Student: The target is the HTH gntR-type domain of YieP, an uncharacterized transcriptional regulator from Escherichia coli, a domain of a family known for binding DNA. Its sequence is: KNLSYVLAEKLAQRILKGEYEPGTILPGEIELGEQFGVSRTAVREAVKTLTAKGMVLPRPRIGTRVMPQ
The binder is a nanobody, and each chain is numbered sequentially from its first residue. The starting sequence is: QVQLQESGGGLVQAGGSLRLSCAASGSISGRNLMGWYRQAPGKQRELVAAISSSGVPNYANSVKGRFTISRDNAANTVYLQMNSLKPEDTAVYYCNVLLFLSDDSYEEYWGQGTQVTVSS

Here is the predicted structure of the unmutated complex.
Amino acid sequence: KNLSYVLAEKLAQRILKGEYEPGTILPGEIELGEQFGVSRTAVREAVKTLTAKGMVLPRPRIGTRVMPQ
Amino acid sequence: QVQLQESGGGLVQAGGSLRLSCAASGSISGRNLMGWYRQAPGKQRELVAAISSSGVPNYANSVKGRFTISRDNAANTVYLQMNSLKPEDTAVYYCNVLLFLSDDSYEEYWGQGTQVTVSS
Repeated sequence: KNLSYVLAEKLAQRILKGEYEPGTILPGEIELGEQFGVSRTAVREAVKTLTAKGMVLPRPRIGTRVMPQ
Repeated sequence: QVQLQESGGGLVQAGGSLRLSCAASGSISGRNLMGWYRQAPGKQRELVAAISSSGVPNYANSVKGRFTISRDNAANTVYLQMNSLKPEDTAVYYCNVLLFLSDDSYEEYWGQGTQVTVSS
């Protein structure tokens, strides 16, 4: 499968296991890219996938919020 | 093709320490993520720690402050220093490598696992 998909899967597992608590803000694209060793584009695509699944919510001026499951 | 060999597991008393090593055979170049997962009997495999090719570590909340991941890029080896061990850390520990071939593709490799048993 493609890289953005595997990154989305790994981020989703971290949310489901409580490594990112609901209501908190995810690390930004630069920080996530450094943590996973991937490009900002791959991170951006992974976050879009999580948004489409309702797991996170991007908000202007706030960042990407982790949603309750 | 990459093969992974874990070592350093064993039996230790609570409060003790162990250091796991995972050596990758073959050449690892480019962007990659090396790390450790663990699986206790009856439970799902879970992330313990990972470290990117740029040296940035990432930890599960349950091990922060007790475990330290590091890597030696020249030796293609990742290490997990496990301090203040608890019985809850008892599991088979698996080495994992993700090689990012492009922005669109990756390869994933797993070791055979090494048992860590923490007695009370």
How does this starting design sit on the target?

Tutor: Mostly through its CDRs, on a patch formed by the target's N-terminal end, its first helix and the stretch from Glu34 to Ser39. In CDR3, Tyr106 of the binder packs on the target's Lys1, Asn2, Leu3 and Val6, while Phe100 packs on Leu3, Gly37 and Val38. Nearby, Leu98 packs on Lys10, Glu108 forms a salt bridge with that same lysine, Asp103 hydrogen-bonds to Ser39, and Asp104 pairs backbone to backbone with Leu3. CDR1 gives Leu33, against the target's Phe36, and Arg31, against Gly37 and Val38. In CDR2, the side chain of Ser52 hydrogen-bonds to the backbone of Glu34, Val56 packs on Glu34 and Gln35, and Asn58 hydrogen-bonds to Arg14. The framework adds Tyr37, bonded to Lys10, and Asn61, against Glu19. Structures and binding effects alike are modelled estimates, and no experiment has tested them.

Student: Take a variant with two swaps, lysine in place of Leu33 in CDR1 and threonine in place of Phe100 in CDR3. What happens?

Tutor: The pair is predicted to be strongly deleterious, so the parent sequence stays as it is. In the parent, Leu33 covers the target's Phe36, and Phe100 lies over Leu3, Gly37 and Val38. The variant has no pose reliable enough to say what replaces those contacts. A likely reason is polarity: both swaps put polar groups where the parent has greasy ones. The two come together, so neither can be blamed alone.

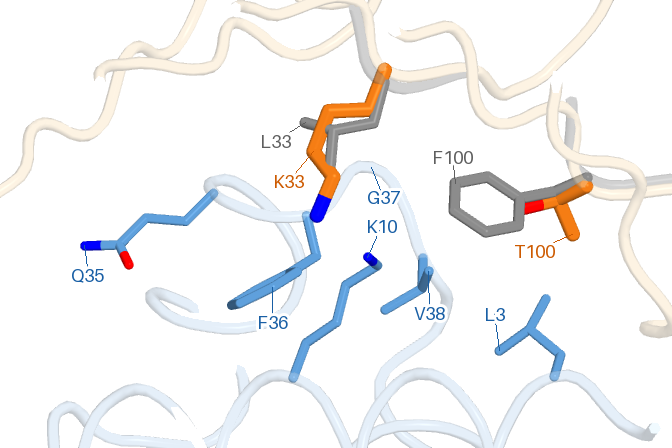
Lysine in place of Leu33 and threonine in place of Phe100, laid onto the parent's pose, with old side chains gray, new ones orange and the target's Leu3, Lys10, Gln35, Phe36, Gly37 and Val38 blue. In every panel, a dashed line is a polar contact in that particular model; only those that persist from model to model count as bonds in the text.

Student: Now two swaps in CDR2: lysine in place of Ser52 and glutamine in place of Val56.

Tutor: The modelled interface deteriorates badly, and the parent is kept. Ser52 is the residue bonded to the backbone of Glu34, and Val56 packs on Glu34 and Gln35. Lysine's positive charge might seem welcome near Glu34, so charge doesn't explain the loss. Size may: both new side chains are longer than the ones they replace. The model gives no dependable placement to check that against.

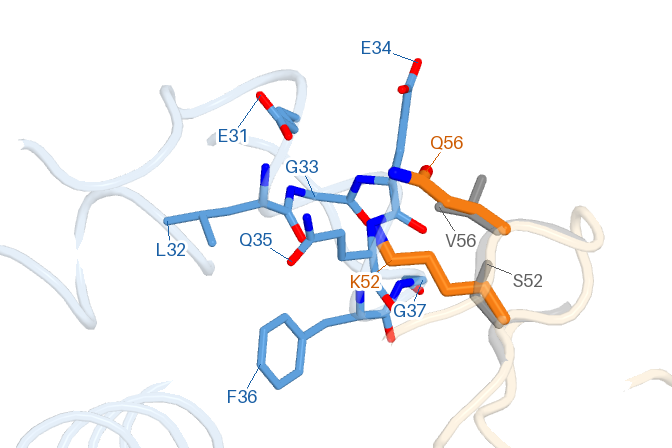
Lysine in place of Ser52 and glutamine in place of Val56, laid onto the parent's pose, with the target's Glu31, Leu32, Gly33, Glu34, Gln35, Phe36 and Gly37.

Student: What about a gentler, single swap, isoleucine in place of Leu33?

Tutor: Even this one is predicted to be strongly deleterious, and here nothing else has changed. Leucine and isoleucine are equally greasy and equal in size, but isoleucine branches closer to the backbone. The inference is that the contact with the target's Phe36 depends on side-chain shape as well as on greasiness. How isoleucine would sit remains unclear, and Leu33 stays in the parent.

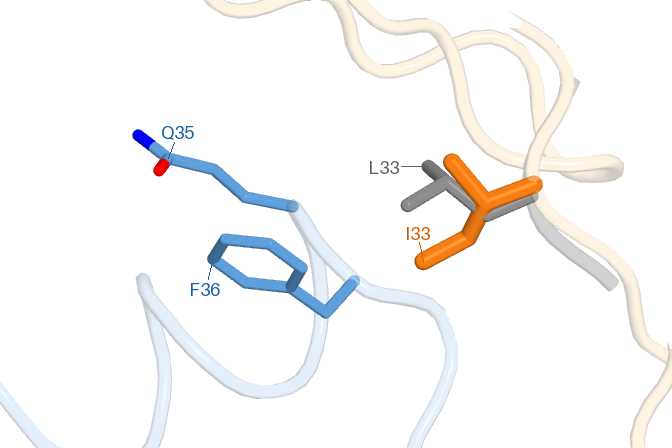
Isoleucine in place of Leu33, with the target's Gln35 and Phe36.

Student: Back to CDR2, with leucine in place of Val56 and aspartate in place of Asn58.

Tutor: This variant is predicted to be deleterious, plainly though not as drastically as the others so far. The parent carries on unchanged. Asn58 hydrogen-bonds to the target's Arg14, and an aspartate there could in principle attract that arginine, so simple charge matching would have favored the swap. The bulkier leucine against Glu34 and Gln35 may be what costs, but with no trustworthy pose and two swaps at once, that is only a guess.

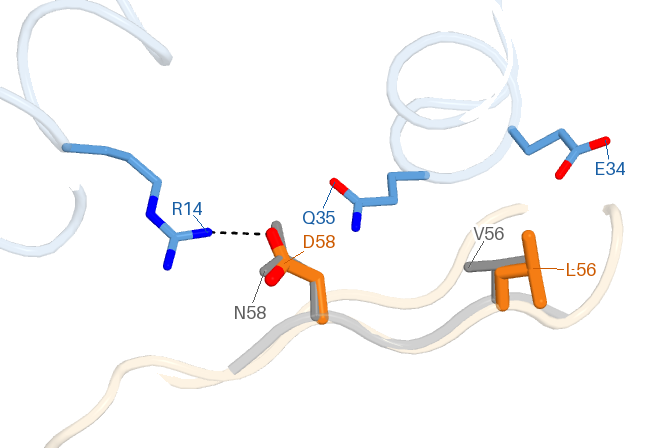
Leucine in place of Val56 and aspartate in place of Asn58, with the target's Arg14, Glu34 and Gln35.

Student: And in CDR3, proline in place of Asp104 with arginine in place of Ser105?

Tutor: The modelled interface deteriorates severely, and the parent stands. Asp104 matters here for its backbone, which pairs with the backbone of the target's Leu3, and Ser105 only grazes that same leucine. Proline is rigid and limits backbone hydrogen bonding, which probably disrupts the pairing. Arginine's share in the loss can't be separated out, and the variant's own contacts can't be read with confidence.

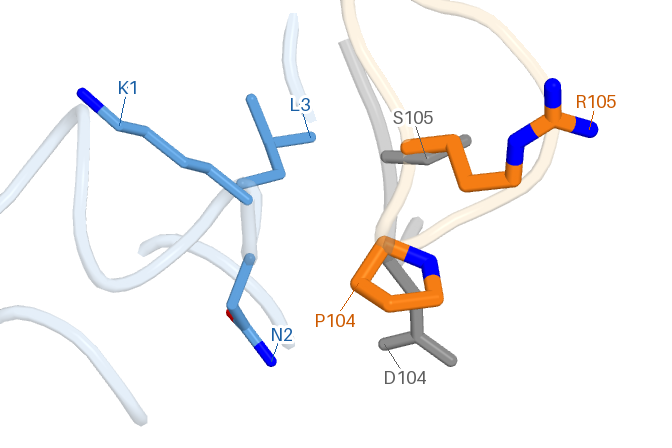
Proline in place of Asp104 and arginine in place of Ser105, with the target's Lys1, Asn2 and Leu3.

Student: Next, aspartate in place of Ser52 and tryptophan in place of Phe100.

Tutor: Strongly deleterious, by the prediction, so neither swap is carried forward. Ser52 loses its small hydroxyl side chain beside Glu34, and Phe100 gives way to something larger over Leu3, Gly37 and Val38. Both replacements are bulkier, and a lack of room is a reasonable inference. No settled pose is available to confirm it, or to divide the blame.

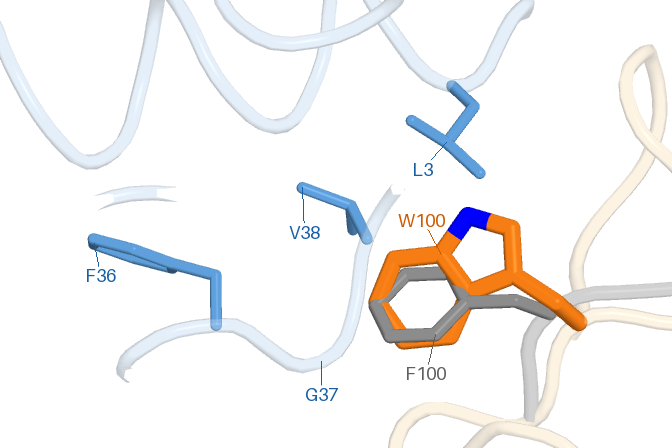
Tryptophan in place of Phe100, laid onto the parent's pose, with the target's Leu3, Phe36, Gly37 and Val38.

Student: Suppose the side chains are trimmed instead: alanine in place of Val56 and phenylalanine in place of Tyr106.

Tutor: That too is predicted to be strongly deleterious, and the parent is retained. Alanine offers less surface to Glu34 and Gln35 than valine does. Phenylalanine keeps the aromatic ring that Tyr106 lays on Lys1, Asn2, Leu3 and Val6, but drops its hydroxyl. Either loss could matter, and the uncertain pose doesn't say which.

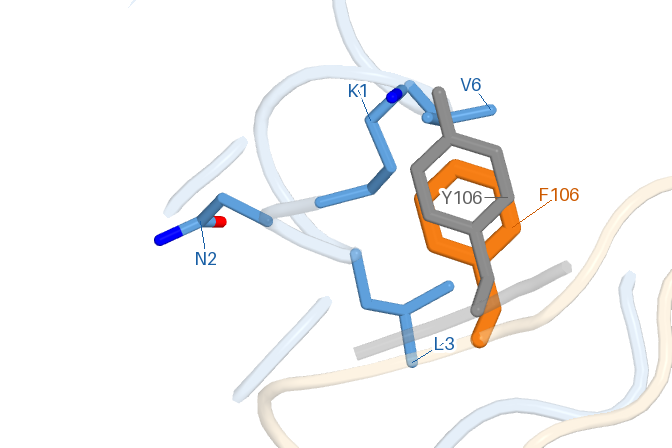
Phenylalanine in place of Tyr106, with the target's Lys1, Asn2, Leu3 and Val6.

Student: How about asparagine in place of Ser52 together with arginine in place of Tyr59, both in CDR2?

Tutor: The modelled interface again deteriorates sharply, leaving the parent as it was. Asparagine can still hydrogen-bond, but it is larger than the serine beside Glu34. Tyr59 has only light contact with the target's Arg14 and Glu19, and an arginine there brings a positive charge close to another one. That repulsion is a plausible cost, though the swaps are tested together and the resulting pose is unclear.

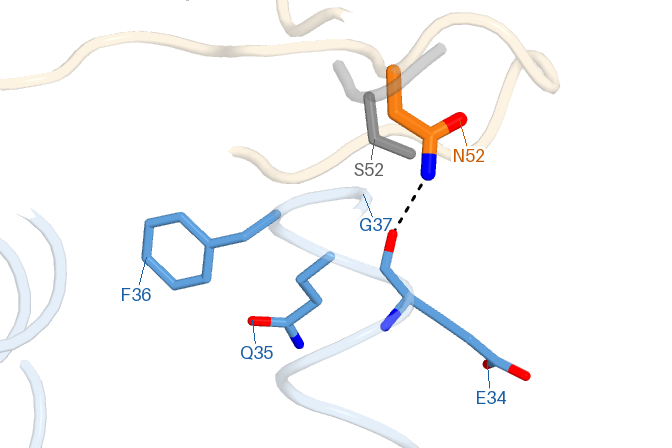
Asparagine in place of Ser52, with the target's Glu34, Gln35, Phe36 and Gly37.

Student: Then histidine in place of Leu33 and lysine in place of Tyr59?

Tutor: Predicted to be strongly deleterious, with no change to the parent. Histidine is more polar than the leucine that covers Phe36, and lysine, like arginine before it, places a positive charge near Arg14. Both are sensible suspects. As the swap to isoleucine is poor on its own, position 33 is already known to be sensitive, but this pair doesn't isolate it.

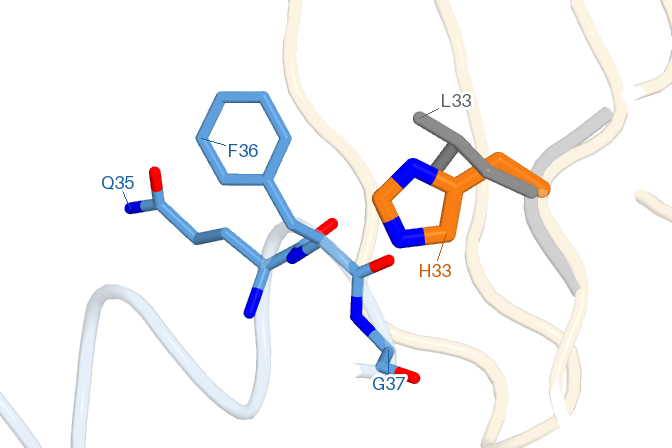
Histidine in place of Leu33, laid onto the parent's pose, with the target's Gln35, Phe36 and Gly37.

Student: Could we see phenylalanine in place of Tyr106 by itself?

Tutor: Alone, it is still predicted to be strongly deleterious, so the tyrosine remains. The only thing removed is a hydroxyl, which suggests that this polar group matters at the N-terminal end of the target. The parent's contacts list packing on Lys1, Asn2, Leu3 and Val6 but no hydrogen bond from this side chain, so what the hydroxyl does is not explained.

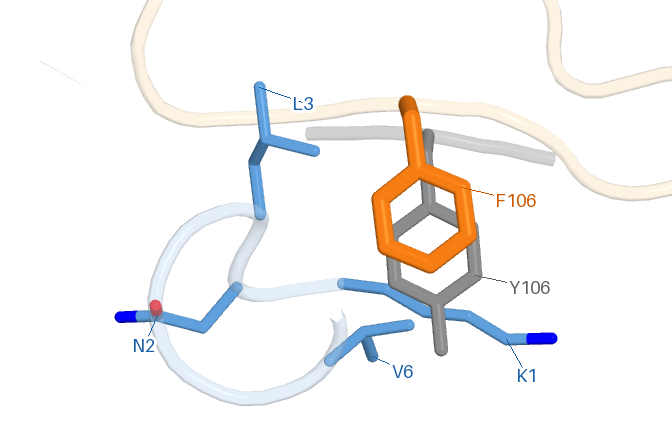
Phenylalanine in place of Tyr106, with the target's Lys1, Asn2, Leu3 and Val6.

Student: Now alanine in place of Ser52 and arginine in place of Ser102, the latter in CDR3.

Tutor: The modelled interface improves, and both swaps enter the parent sequence. Alanine gives up the hydrogen bond to the backbone of Glu34 and just skims Glu34 to Gly37, while Arg102 has no lasting contact with the target. The gains lie elsewhere: Leu47 packs on Arg14, Asn58 on Gln35, and the side chain of Asn61 bonds to the backbone of Glu19. Arg31 loses its packing on Gly37. Perhaps the smaller alanine lets CDR2 settle closer, but Arg102 could contribute too.

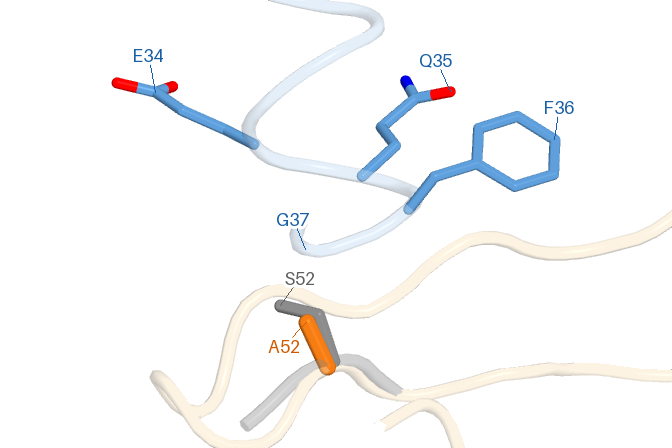
Alanine in place of Ser52, with the target's Glu34, Gln35, Phe36 and Gly37.

Student: On that new parent, valine in place of Phe100 and aspartate in place of Ser105?

Tutor: This pair is predicted to be strongly beneficial, and it becomes the parent. Phe100 had packed on Leu3, Gly37 and Val38; Val100 keeps only Leu3. Asp105, like the serine before it, lightly touches Lys1 and Leu3, but now carries a negative charge near a positive lysine, which is the likeliest simple reason for a gain. Arg31 packs on Gly37 again, and Leu98 lets go of Val6. The contact list alone wouldn't predict so large an effect, and the two swaps share the credit.

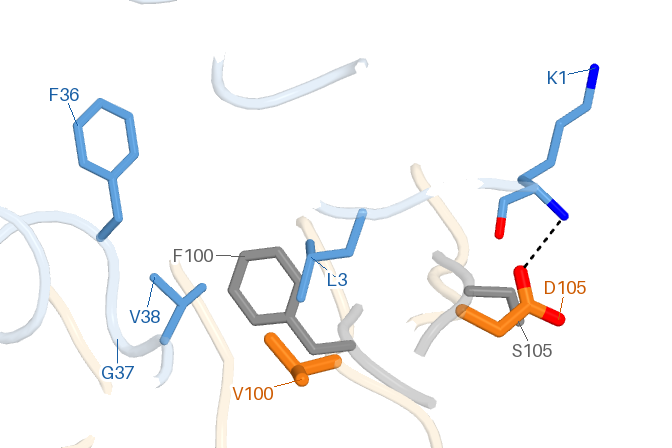
Valine in place of Phe100 and aspartate in place of Ser105, with the target's Lys1, Leu3, Phe36, Gly37 and Val38.

Student: What do asparagine in place of Ser54 and isoleucine in place of Tyr106 do?

Tutor: They are predicted to be strongly deleterious together, so the parent doesn't move. Position 54 brushes Glu34 before and after. Isoleucine still packs on Lys1, Leu3 and Val6, and its backbone even pairs with that of Lys1, but the contact with Asn2 goes. Losing the aromatic ring and its hydroxyl is the probable cost, though asparagine isn't formally cleared.

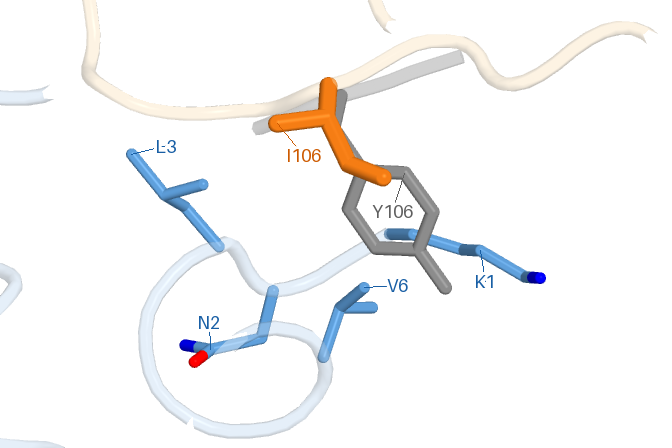
Isoleucine in place of Tyr106, with the target's Lys1, Asn2, Leu3 and Val6.

Student: And serine in place of Asp105, with phenylalanine in place of Tyr106?

Tutor: The modelled interface deteriorates heavily, and both parent residues are kept. Phe106 packs on the same four target residues as the tyrosine, so packing there doesn't account for the drop. Ser105 touches Lys1 but no longer Leu3, and Arg31 loses Gly37. The missing hydroxyl and the missing negative charge are both fair explanations, and this variant can't rank them.

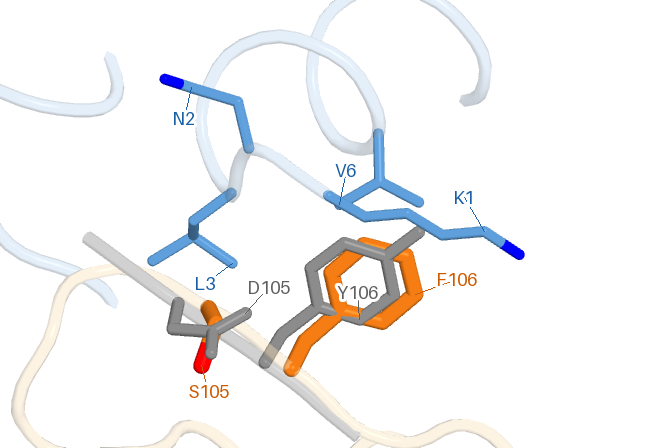
Serine in place of Asp105 and phenylalanine in place of Tyr106, with the target's Lys1, Asn2, Leu3 and Val6.

Student: Does alanine in place of Val56 with phenylalanine in place of Tyr106 fare any differently on this parent?

Tutor: No, it is strongly deleterious in this prediction as well, and the parent holds. This time the contacts are readable. Ala56 still meets Glu34 but not Gln35, Phe106 keeps all the packing of the tyrosine, and Arg31 comes away from Gly37. A smaller side chain at 56 and a lost hydroxyl at 106 are the simple suspects, yet such modest contact changes don't fully explain so large a fall.

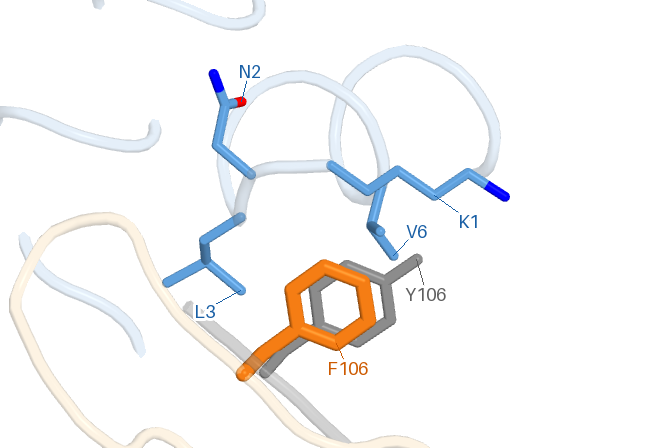
Phenylalanine in place of Tyr106, with the target's Lys1, Asn2, Leu3 and Val6.

Student: Try isoleucine in place of Val56 and serine in place of Asp105.

Tutor: Strongly deleterious again, as predicted, and neither is adopted. Ile56 packs on Glu34 without Gln35, and Ser105 touches Lys1 and Leu3 just as the aspartate does. With contact so similar at 105, the lost negative charge near Lys1 is a reasonable inference. The larger isoleucine may also contribute.

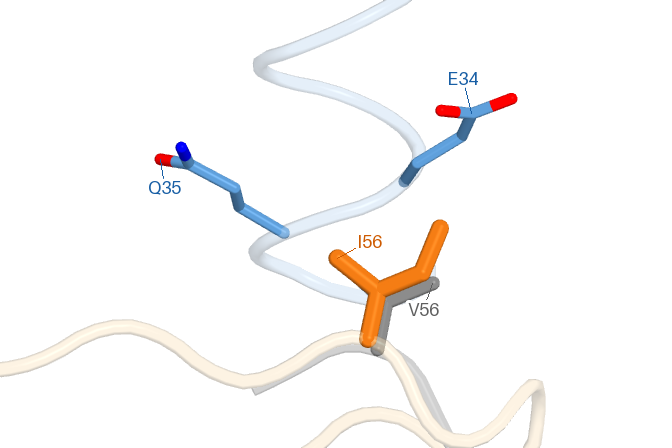
Isoleucine in place of Val56, with the target's Glu34 and Gln35.

Student: What about phenylalanine in place of Tyr106 with aspartate in place of Glu108?

Tutor: The prediction is strongly deleterious, and the binder now lands in a different pose. The parent is kept. Glu108 had its salt bridge with Lys10; Asp108 instead pairs with Arg59 and Arg65 and packs on Leu57, while Phe106 moves onto Met67. Aspartate has the same charge but a shorter reach, which may weaken the hold on Lys10. Phenylalanine could equally have loosened the original pose.

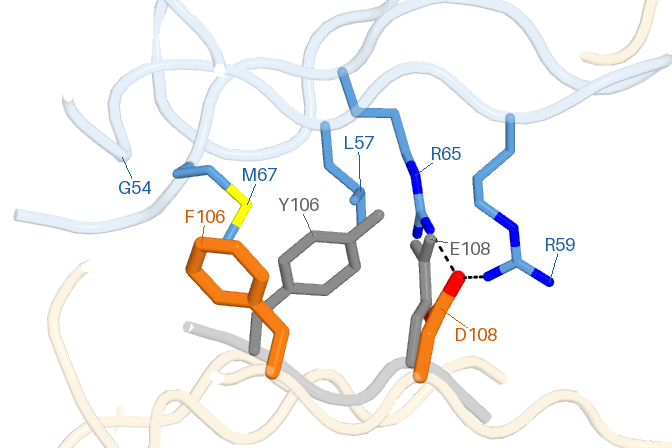
Phenylalanine in place of Tyr106 and aspartate in place of Glu108, with the old binder laid onto the new pose and the target's Gly54, Leu57, Arg59, Arg65 and Met67.

Student: Next, a single swap in CDR3, aspartate in place of Leu99.

Tutor: This one is predicted to be beneficial, and Asp99 joins the parent sequence. Neither the leucine nor the aspartate has a steady contact with the target, so the effect is indirect. Glu107 gains a salt bridge with Lys1, while Arg31 drops its packing on Gly37. One possible reason is that an exposed loop tolerates a charged side chain better than a greasy one; the contacts don't show how the swap leads to the new salt bridge.

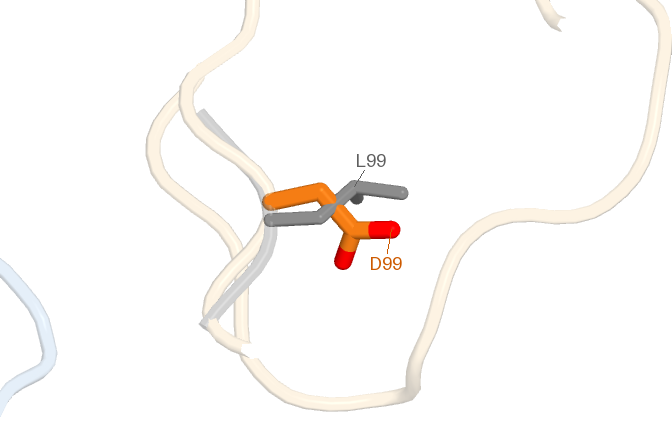
Aspartate in place of Leu99, where no target residue is close enough to be drawn.

Student: And arginine in place of Ser54, with methionine in place of Asn58?

Tutor: Together they are predicted to be neutral, so the parent keeps its serine and asparagine. Asn58 hydrogen-bonds to Arg14 and Gln35 and packs on the latter. Met58 swaps those bonds for packing on Arg14, Gln35 and Phe36. Elsewhere, the backbone of Tyr59 bonds to Arg14 and the side chain of Asn61 to Glu19, while Arg54 finds no steady partner. Greasy contact seems to make up for lost polar contact, giving a balance rather than a gain.

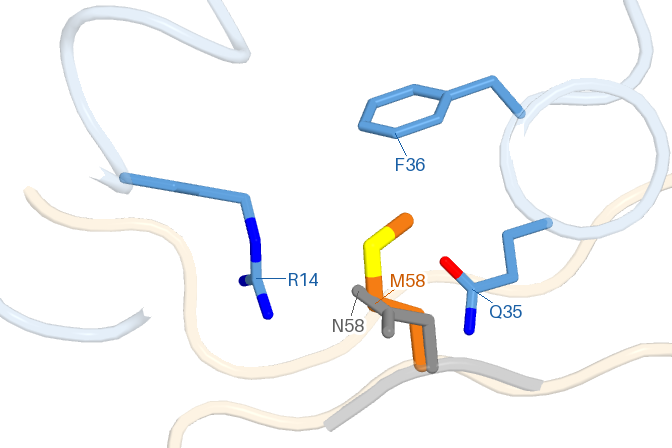
Methionine in place of Asn58, with the target's Arg14, Gln35 and Phe36.

Student: Which sequence comes out on top, then?

Tutor: The parent that carries Asp99. It differs from the starting design by Ala52, Asp99, Val100, Arg102 and Asp105, and its modelled interface is predicted to be far better than the original one.
The final sequence is: QVQLQESGGGLVQAGGSLRLSCAASGSISGRNLMGWYRQAPGKQRELVAAIASSGVPNYANSVKGRFTISRDNAANTVYLQMNSLKPEDTAVYYCNVLDVLRDDDYEEYWGQGTQVTVSS

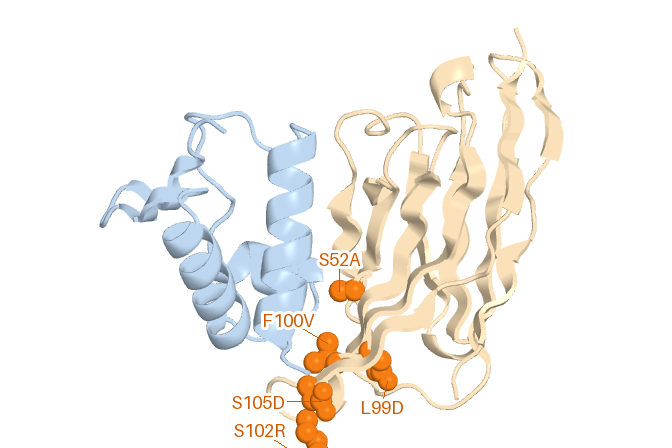
The whole final complex, with the target pale blue, the binder pale orange and the side chains that differ from the start shown as orange spheres.

Student: What does this target want from a binder?

Tutor: The predictions favor four things. First, a tyrosine at 106 over Lys1, Asn2, Leu3 and Val6. Phenylalanine alone is poor there, and every other variant that changes this residue is poor too, so ring and hydroxyl both appear worth keeping.

Second, negative charge facing the target's lysines. Glu108 pairs with Lys10, Glu107 with Lys1, and Asp105 sits near Lys1. The case for Asp105 is suggestive rather than proven, because it arrives with Val100 and is only ever removed alongside another swap. The backbone of Asp104 should stay free to pair with Leu3, so proline is best avoided there.

Third, a close greasy fit at Phe36. Leu33 supplies it, and even isoleucine, tested alone, is predicted to be costly. Val56, on Glu34, looks similarly particular: larger, smaller and more polar replacements all accompany losses, though never alone.

Fourth, restraint about size. Alanine at 52 and valine at 100 appear in improved variants, while bulkier residues at either position appear only in poor ones. Each was tested with a partner, so this remains a tendency. Asn58 is more forgiving, since methionine there is part of a neutral pair, but a positive charge at 59, near Arg14, is best avoided.

One caution about reading contacts: Arg31's packing on Gly37 disappears in better and worse variants alike, and Asp99 helps without touching the target. A contact list is a guide to the predicted effect, not a substitute for testing it.